# Designing a minibinder against a bacterial DUF2203 family protein

The target is a bacterial DUF2203 family protein: MPFSDFRVFTIEEANALVPKIARLTERTQRRLDALGAPVDGDKDGLDDAARRIIETWARSVLVHGGQPKGVFTVDFRAPDPNLLWCWAPGERAICHRHFTWESFRDRVSISQRDDFWPGRN

The starting binder: PEELFSSGFLTPENLAQLRPQLRVYRETLRRAGGDRRIRREARRAFRAFLQNLELPPYSAYRLPR

The two are predicted to dock like this:
Amino acid sequence: MPFSDFRVFTIEEANALVPKIARLTERTQRRLDALGAPVDGDKDGLDDAARRIIETWARSVLVHGGQPKGVFTVDFRAPDPNLLWCWAPGERAICHRHFTWESFRDRVSISQRDDFWPGRN
Amino acid sequence: PEELFSSGFLTPENLAQLRPQLRVYRETLRRAGGDRRIRREARRAFRAFLQNLELPPYSAYRLPR
Repeated sequence: MPFSDFRVFTIEEANALVPKIARLTERTQRRLDALGAPVDGDKDGLDDAARRIIETWARSVLVHGGQPKGVFTVDFRAPDPNLLWCWAPGERAICHRHFTWESFRDRVSISQRDDFWPGRN
Repeated sequence: PEELFSSGFLTPENLAQLRPQLRVYRETLRRAGGDRRIRREARRAFRAFLQNLELPPYSAYRLPR
């Protein structure tokens, strides 16, 4: 095996996973929000708690075959090897993509009604 | 040694930035009290900071065998 092979997802397969990723992410966001609660100001424990919460989220994303790109942003390998489907909190479906050499910030919208290629019918 | 990729999804630089951002978030919420607008904005700012924390690139996700 020359290098790690993240699962390849059709857009339909990635969309099927979105509800689970969204629920996992929302739970993680609530745990991080809770670190703002007024408790004893033990800042050392807060740093570790935030790190562990984020790492648990990232590991769970990896288990499902996603690629945690930022703290709550996820990429999925597309069948085109240069392309990643991408997701961020609040998105109900895969609606953006970017090239593998770009950052998540450079992602562009995909047209769900046009699918991959417009000229197909 | 290559401690860089042994365990972390956050770099040391990211962790160093996380600490003051957590402090700002907590202080803002403490000062906001029950003001829902300020609390919502504080959460938004903290989440925006988190979204700017890029995790290691794809190749760094290969776990050791």

None of these binders has been made or assayed, so every structure and outcome is computed rather than measured.

Round 1. With proline 20 to glutamate, leucine 22 to phenylalanine and tyrosine 58 to proline, the binder is predicted to bind much like the starting design, which remains the running best. In the first helix, Phe22 keeps leucine's contacts with target Leu35 and Leu46 and adds Gly36 and Ala50. In the C-terminal loop, Pro58 loses target Phe3, so gains and losses may cancel. Position 20 makes no lasting contact either way.

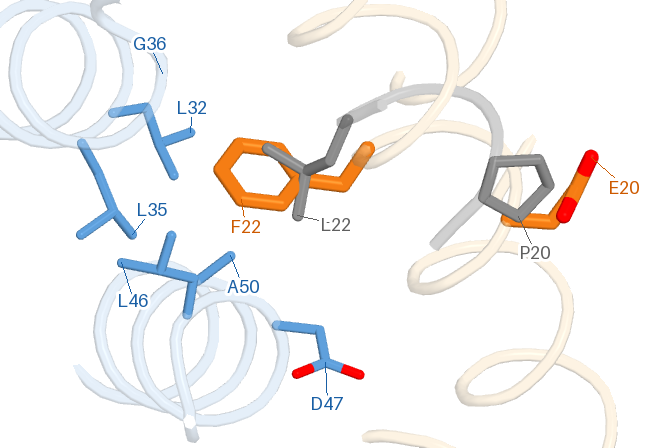
Leucine 22 to phenylalanine and proline 20 to glutamate, with target Leu35, Leu46 and Ala50; old side chains are gray, new ones orange and target residues blue. Throughout, dashed lines are the polar contacts of just the one model drawn; a bond that most other predictions lack is treated as absent in the text.

Round 2. Arginine 62 to aspartate likely leaves complex formation unaffected. This loop arginine only grazes the target's N-terminus, and aspartate makes no steady contact, so the charge reversal seems to have little to disturb.

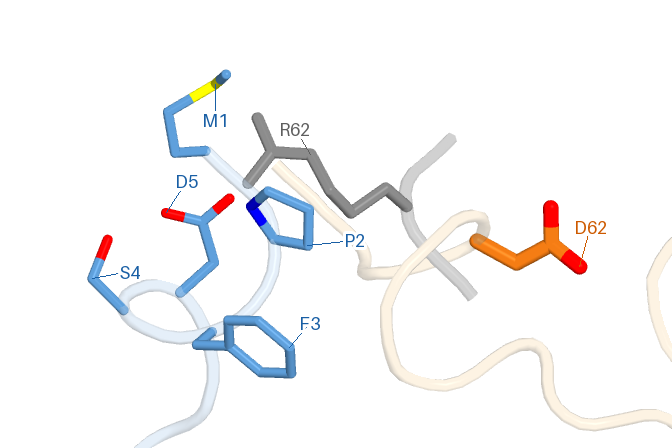
Arginine 62 to aspartate, with target Met1 through Asp5.

Round 3. Modeling suggests that, upon arginine 26 to lysine, phenylalanine 46 to tyrosine, arginine 47 to serine and leucine 53 to isoleucine, the binder loses affinity. No reliable complex emerges, so the new contacts are unknown. Serine cannot reproduce the salt bridge from binder Arg47 to target Asp33, a plausible but unisolated cause.

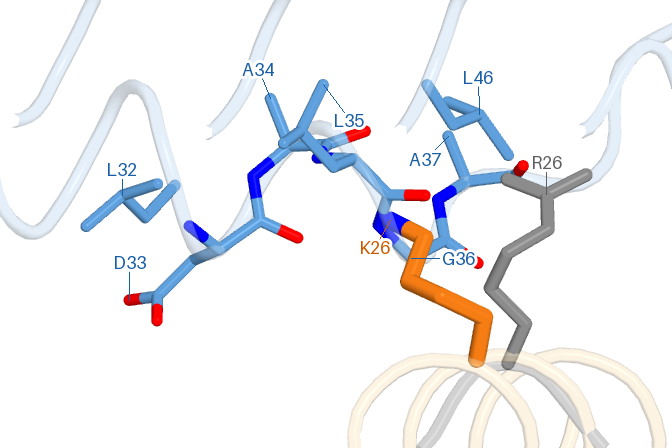
Arginine 26 to lysine, overlaid on the earlier pose, with target Leu32 through Ala37 and Leu46.

Round 4. Given proline 1 to glutamate, leucine 15 to lysine, tyrosine 58 to proline and tyrosine 61 to tryptophan, the variant is expected to fall short of the running best in binding. Leu15 lay against target Arg51, and lysine puts a like charge there. Repulsion may outweigh the broader packing of Trp61, which touches target Phe6, Leu62, Gln67 and Pro68.

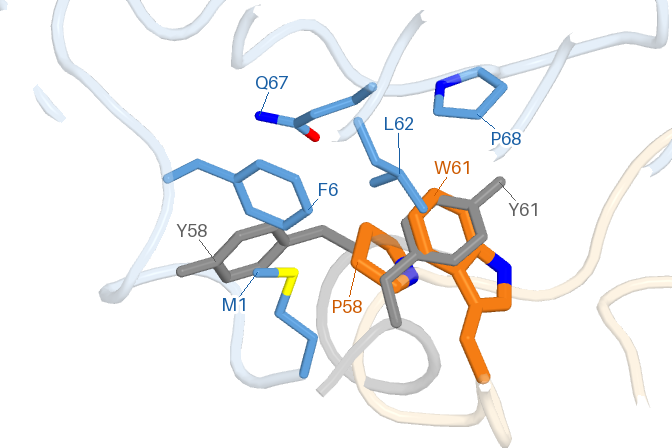
Tyrosine 61 to tryptophan and tyrosine 58 to proline, with the old binder overlaid on the new pose near target Phe6, Leu62 and Pro68.

Round 5. With arginine 19 to lysine, the binder is predicted to hold the target about as tightly as before. Both residues form a salt bridge from the first helix to target Asp47, suggesting that either positive side chain serves.

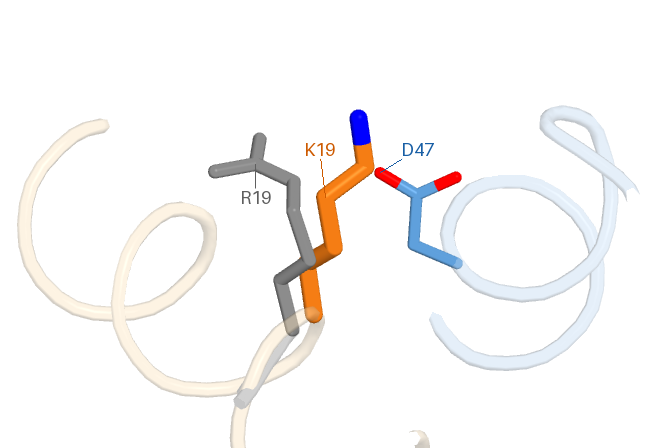
Arginine 19 to lysine, with target Asp47.

Round 6. Glutamine 51 to lysine likely makes little difference to complex formation. In the second helix, glutamine only brushes target Pro89. Lysine hydrogen-bonds to target Val71, but backbone to backbone, which makes no direct use of its charge.

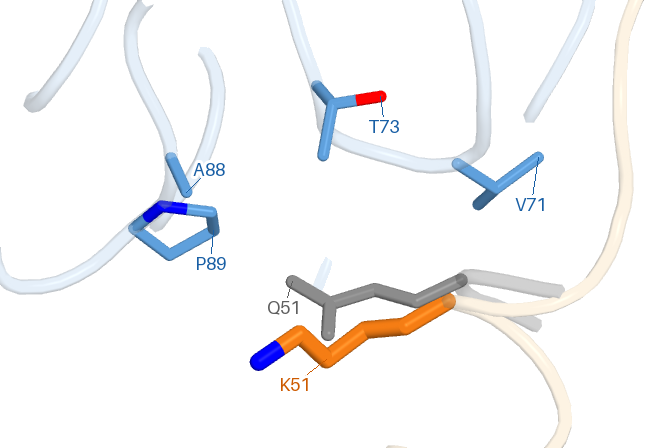
Glutamine 51 to lysine, with target Val71, Thr73 and Pro89.

Round 7. Upon arginine 62 to tryptophan, modeling suggests that the binder retains its affinity. The ring rests on target Leu62 instead of skimming the target's N-terminus. With positive, negative and aromatic residues faring alike, this position appears permissive.

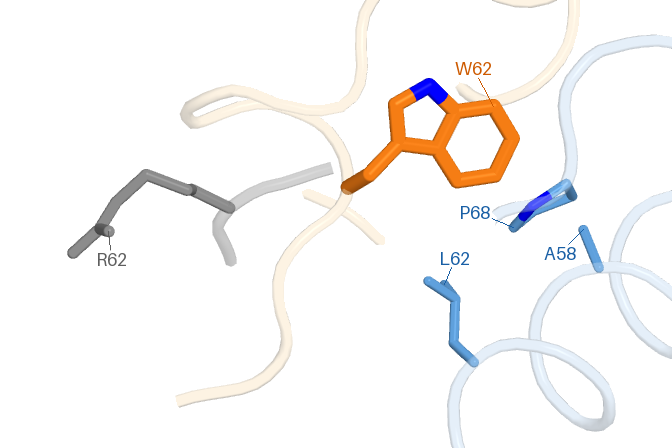
Arginine 62 to tryptophan, with the old binder overlaid on the new pose near target Ala58, Leu62 and Pro68.

Round 8. Given tyrosine 58 to phenylalanine, the variant is expected to equal the running best in binding. The ring still meets target Phe3, Phe6 and Gln67 and adds Pro68 and Lys69, so the hydroxyl seems dispensable.

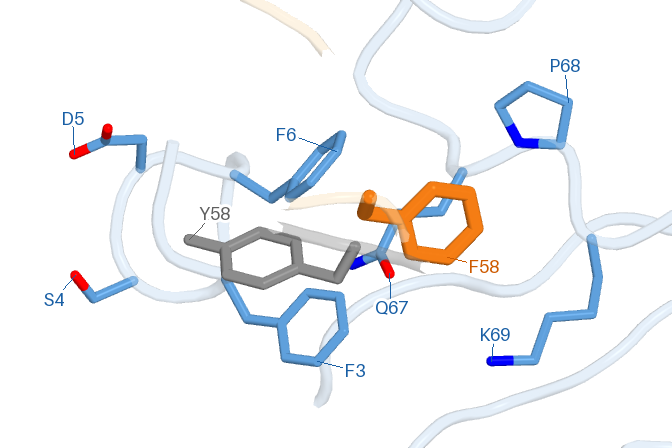
Tyrosine 58 to phenylalanine, with target Phe3, Phe6 and Gln67 through Lys69.

Round 9. With leucine 15 to glutamate, leucine 53 to threonine, tyrosine 58 to phenylalanine and arginine 62 to tryptophan, predicted binding stays about the same. The pose shifts, with both new rings on target Leu62 and Thr53 bonding through its backbone to target Val71. Glu15 complements the charge of target Arg51 but hardly reaches it. Nothing from these rounds is carried forward.

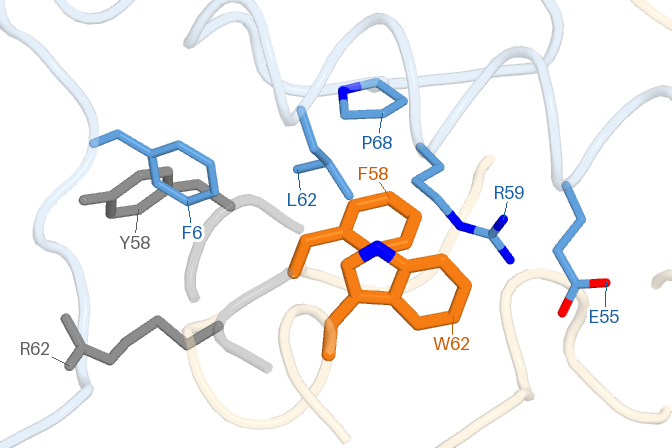
Tyrosine 58 to phenylalanine and arginine 62 to tryptophan, with the old binder overlaid on the new pose near target Phe6, Leu62 and Pro68.

Round 10. Together, tyrosine 25 to tryptophan, arginine 26 to lysine and leucine 29 to valine likely favor complex formation, and this variant becomes the running best. Trp25 packs against target Leu32 and Asp33, while Val29 gives up leucine's contact with Gly36. Arg26 bonded to the backbone of target Leu35 and Ala37; Lys26 bonds to that of Leu32, Asp33 and Leu35. An ammonium group suits the exposed carbonyls at a helix end and may cap this one. Binder Arg23 and Arg43 also gain salt bridges to target Asp47 and Asp33, respectively. The credit belongs to the set.

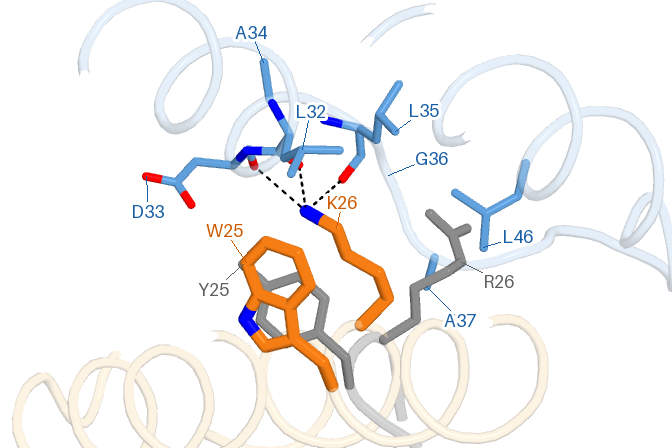
Arginine 26 to lysine and tyrosine 25 to tryptophan, with target Leu32 through Ala37 and Leu46.

Round 11. Modeling suggests that, upon leucine 15 to valine, leucine 50 to isoleucine and alanine 60 to valine, the binder loses much of its affinity. Ile50 still touches target Val71 and Phe72 but lacks leucine's backbone hydrogen bond to Val71. The pose shifts, and the salt bridge from binder Arg23 disappears. Val15 still meets target Arg51, and position 60 stays free. Branching next to the backbone may suit the helical sites poorly.

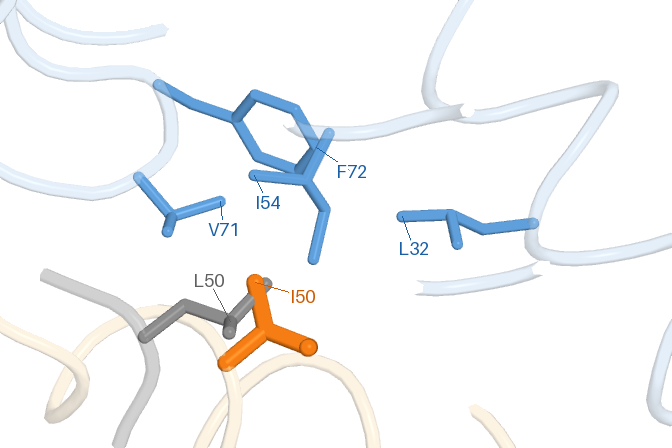
Leucine 50 to isoleucine, with target Leu32, Ile54, Val71 and Phe72.

Round 12. Given leucine 22 to alanine, leucine 50 to aspartate and leucine 55 to asparagine, the variant is expected to bind far more weakly than the running best. No dependable pose is found. Leu22 covered target Leu46 and Ala50, while Leu50 and Leu55 between them covered Pro68, Val71 and Phe72. Small or polar replacements probably serve these nonpolar surfaces badly.

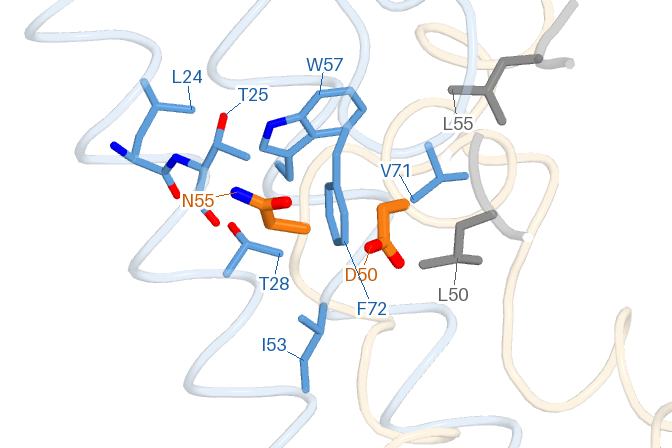
Leucine 55 to asparagine and leucine 50 to aspartate, overlaid on the earlier pose, with target Trp57, Val71 and Phe72.

Round 13. With arginine 47 to tyrosine, the binder is predicted to grip the target more tightly, and the substitution is kept. Arginine offered a salt bridge to target Asp33 and packing on Gln29. Tyrosine hydrogen-bonds to Asp33 and the Gln29 backbone, retains the packing and reaches Phe72. A ring with a polar tip seems to suit this mixed surface, while binder Arg43 is available to pair with the aspartate.

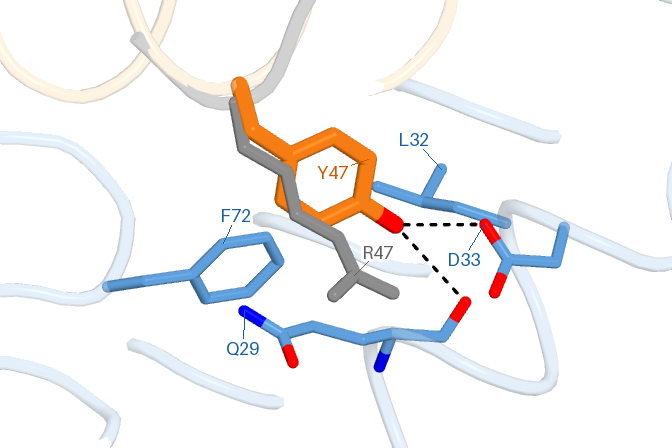
Arginine 47 to tyrosine, with target Gln29, Leu32, Asp33 and Phe72.

Round 14. Leucine 18 to glutamine, leucine 50 to tyrosine, leucine 55 to phenylalanine and tyrosine 58 to phenylalanine likely disfavor complex formation strongly, and yield no trustworthy pose. Phe58 alone was neutral earlier, which points toward the others. Glutamine replaces a nonpolar partner of target Ile54, and rings at 50 and 55 may crowd the backbone bonds to target Val71 and Lys69.

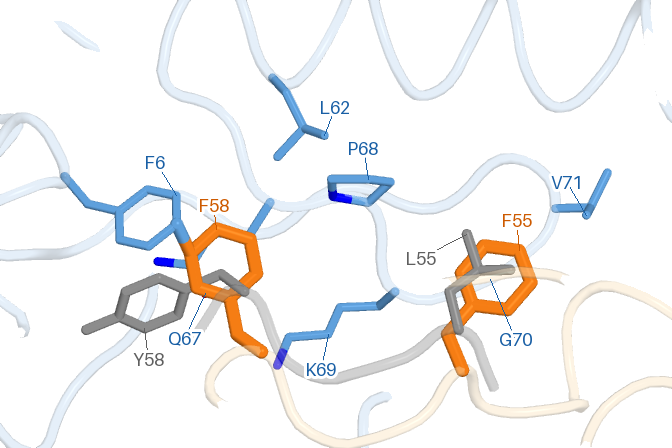
Leucine 55 to phenylalanine and tyrosine 58 to phenylalanine, with target Phe6 and Gln67 through Val71.

Round 15. Upon leucine 10 to asparagine, arginine 43 to lysine, glutamate 54 to leucine and leucine 55 to phenylalanine, modeling suggests a large loss of affinity. The binder docks differently. Asn10 abandons leucine's contacts with target Arg51, Ile54 and Glu55, while Leu54 and Phe55 now lie against Ile54. Phe55 lacks the backbone bond to target Lys69, although Lys43 preserves its salt bridge. The new packing apparently cannot replace the lost anchors.

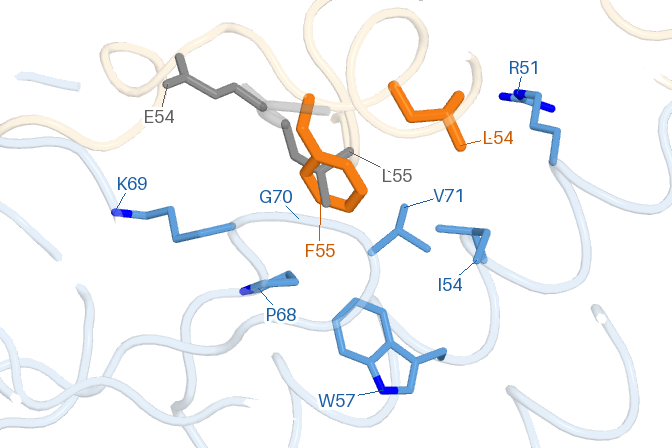
Leucine 55 to phenylalanine and glutamate 54 to leucine, with target Arg51, Ile54 and Pro68 through Val71.

Round 16. Given phenylalanine 9 to proline, leucine 15 to glutamine, tyrosine 58 to proline and tyrosine 61 to tryptophan, the variant is expected to surpass the running best in binding, and it takes over. Pro9 keeps target Glu55, Ala58 and Arg59 but releases Leu62, which Pro58 now touches. Trp61 extends tyrosine's contact with Leu62 to target Ala58 and Pro68, and the prolines may stiffen their loops. Pro58 and Trp61 also appeared in round 4, but here neutral glutamine faces target Arg51. That fits the repulsion proposed there, though other residues differ too.

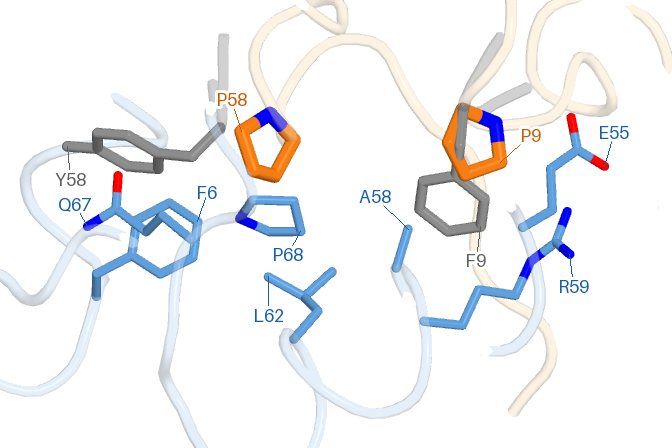
Tyrosine 58 to proline and phenylalanine 9 to proline, with target Phe6, Glu55, Ala58 and Leu62.

Round 17. With lysine 26 to phenylalanine, asparagine 52 to tyrosine, leucine 53 to glutamine and tryptophan 61 to arginine, the binder is predicted to bind far more loosely, with no convincing pose. Phenylalanine cannot donate lysine's hydrogen bonds, and asparagine's bond to target Arg105 is put at risk. Polar residues also replace those covering target Val71 and Leu62. Any of these could contribute.

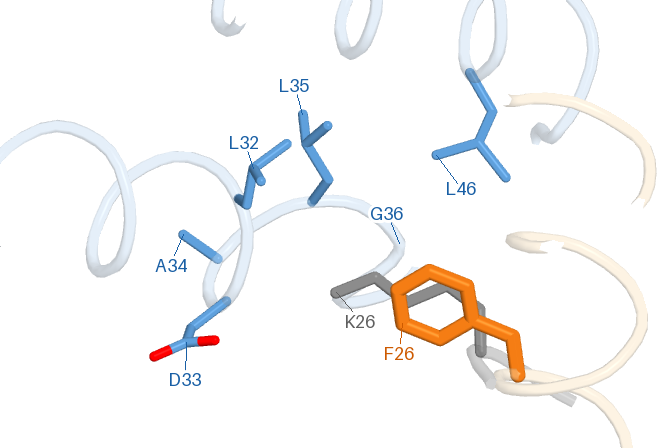
Lysine 26 to phenylalanine, overlaid on the earlier pose, with target Leu32 through Gly36 and Leu46.

Round 18. Tyrosine 47 to glycine likely disfavors complex formation and is discarded. Glycine loses the hydrogen bonds to target Gln29 and Asp33 and the packing on Leu32 and Phe72, and binder Asn52 lets go of target Arg105. Glycine may also loosen the second helix.

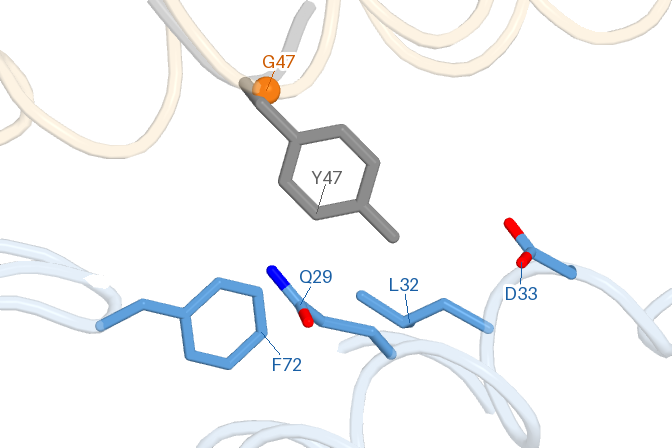
Tyrosine 47 to glycine, with target Gln29, Leu32, Asp33 and Phe72.

The best design overall combines rounds 10, 13 and 16 and is predicted to bind far better than the start: PEELFSSGPLTPENQAQLRPQLRVWKETVRRAGGDRRIRREARRAFYAFLQNLELPPPSAWRLPR

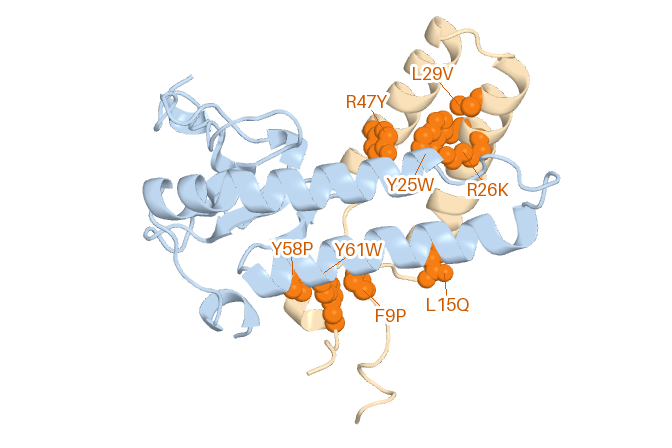
The final complex, with the target pale blue, the binder pale orange and side chains that differ from the start as orange spheres.

The predictions favor a binder with tyrosine at 47, the one benefit isolated by single substitutions, linking target Gln29, Asp33 and Phe72. On evidence from combined changes, they favor Trp25 against target Leu32 and Lys26 at the neighboring backbone carbonyls. Leucines at binder positions 10, 22, 50 and 55 cover nonpolar surface, the last two also pairing with the backbone of target Val71 and Lys69. Positive residues at 19 and 23 meet target Asp47, and one at 43 meets Asp33. Binder Pro9, Pro58 and Trp61 fit around target Ala58 and Leu62, with neutral Gln15 beside Arg51.

The predictions argue against glycine at binder position 47 and, less directly, against positive charge at 15, small or polar replacements for the anchoring leucines, and rings or altered branching at 50 and 55. Binder position 62 appears free to vary.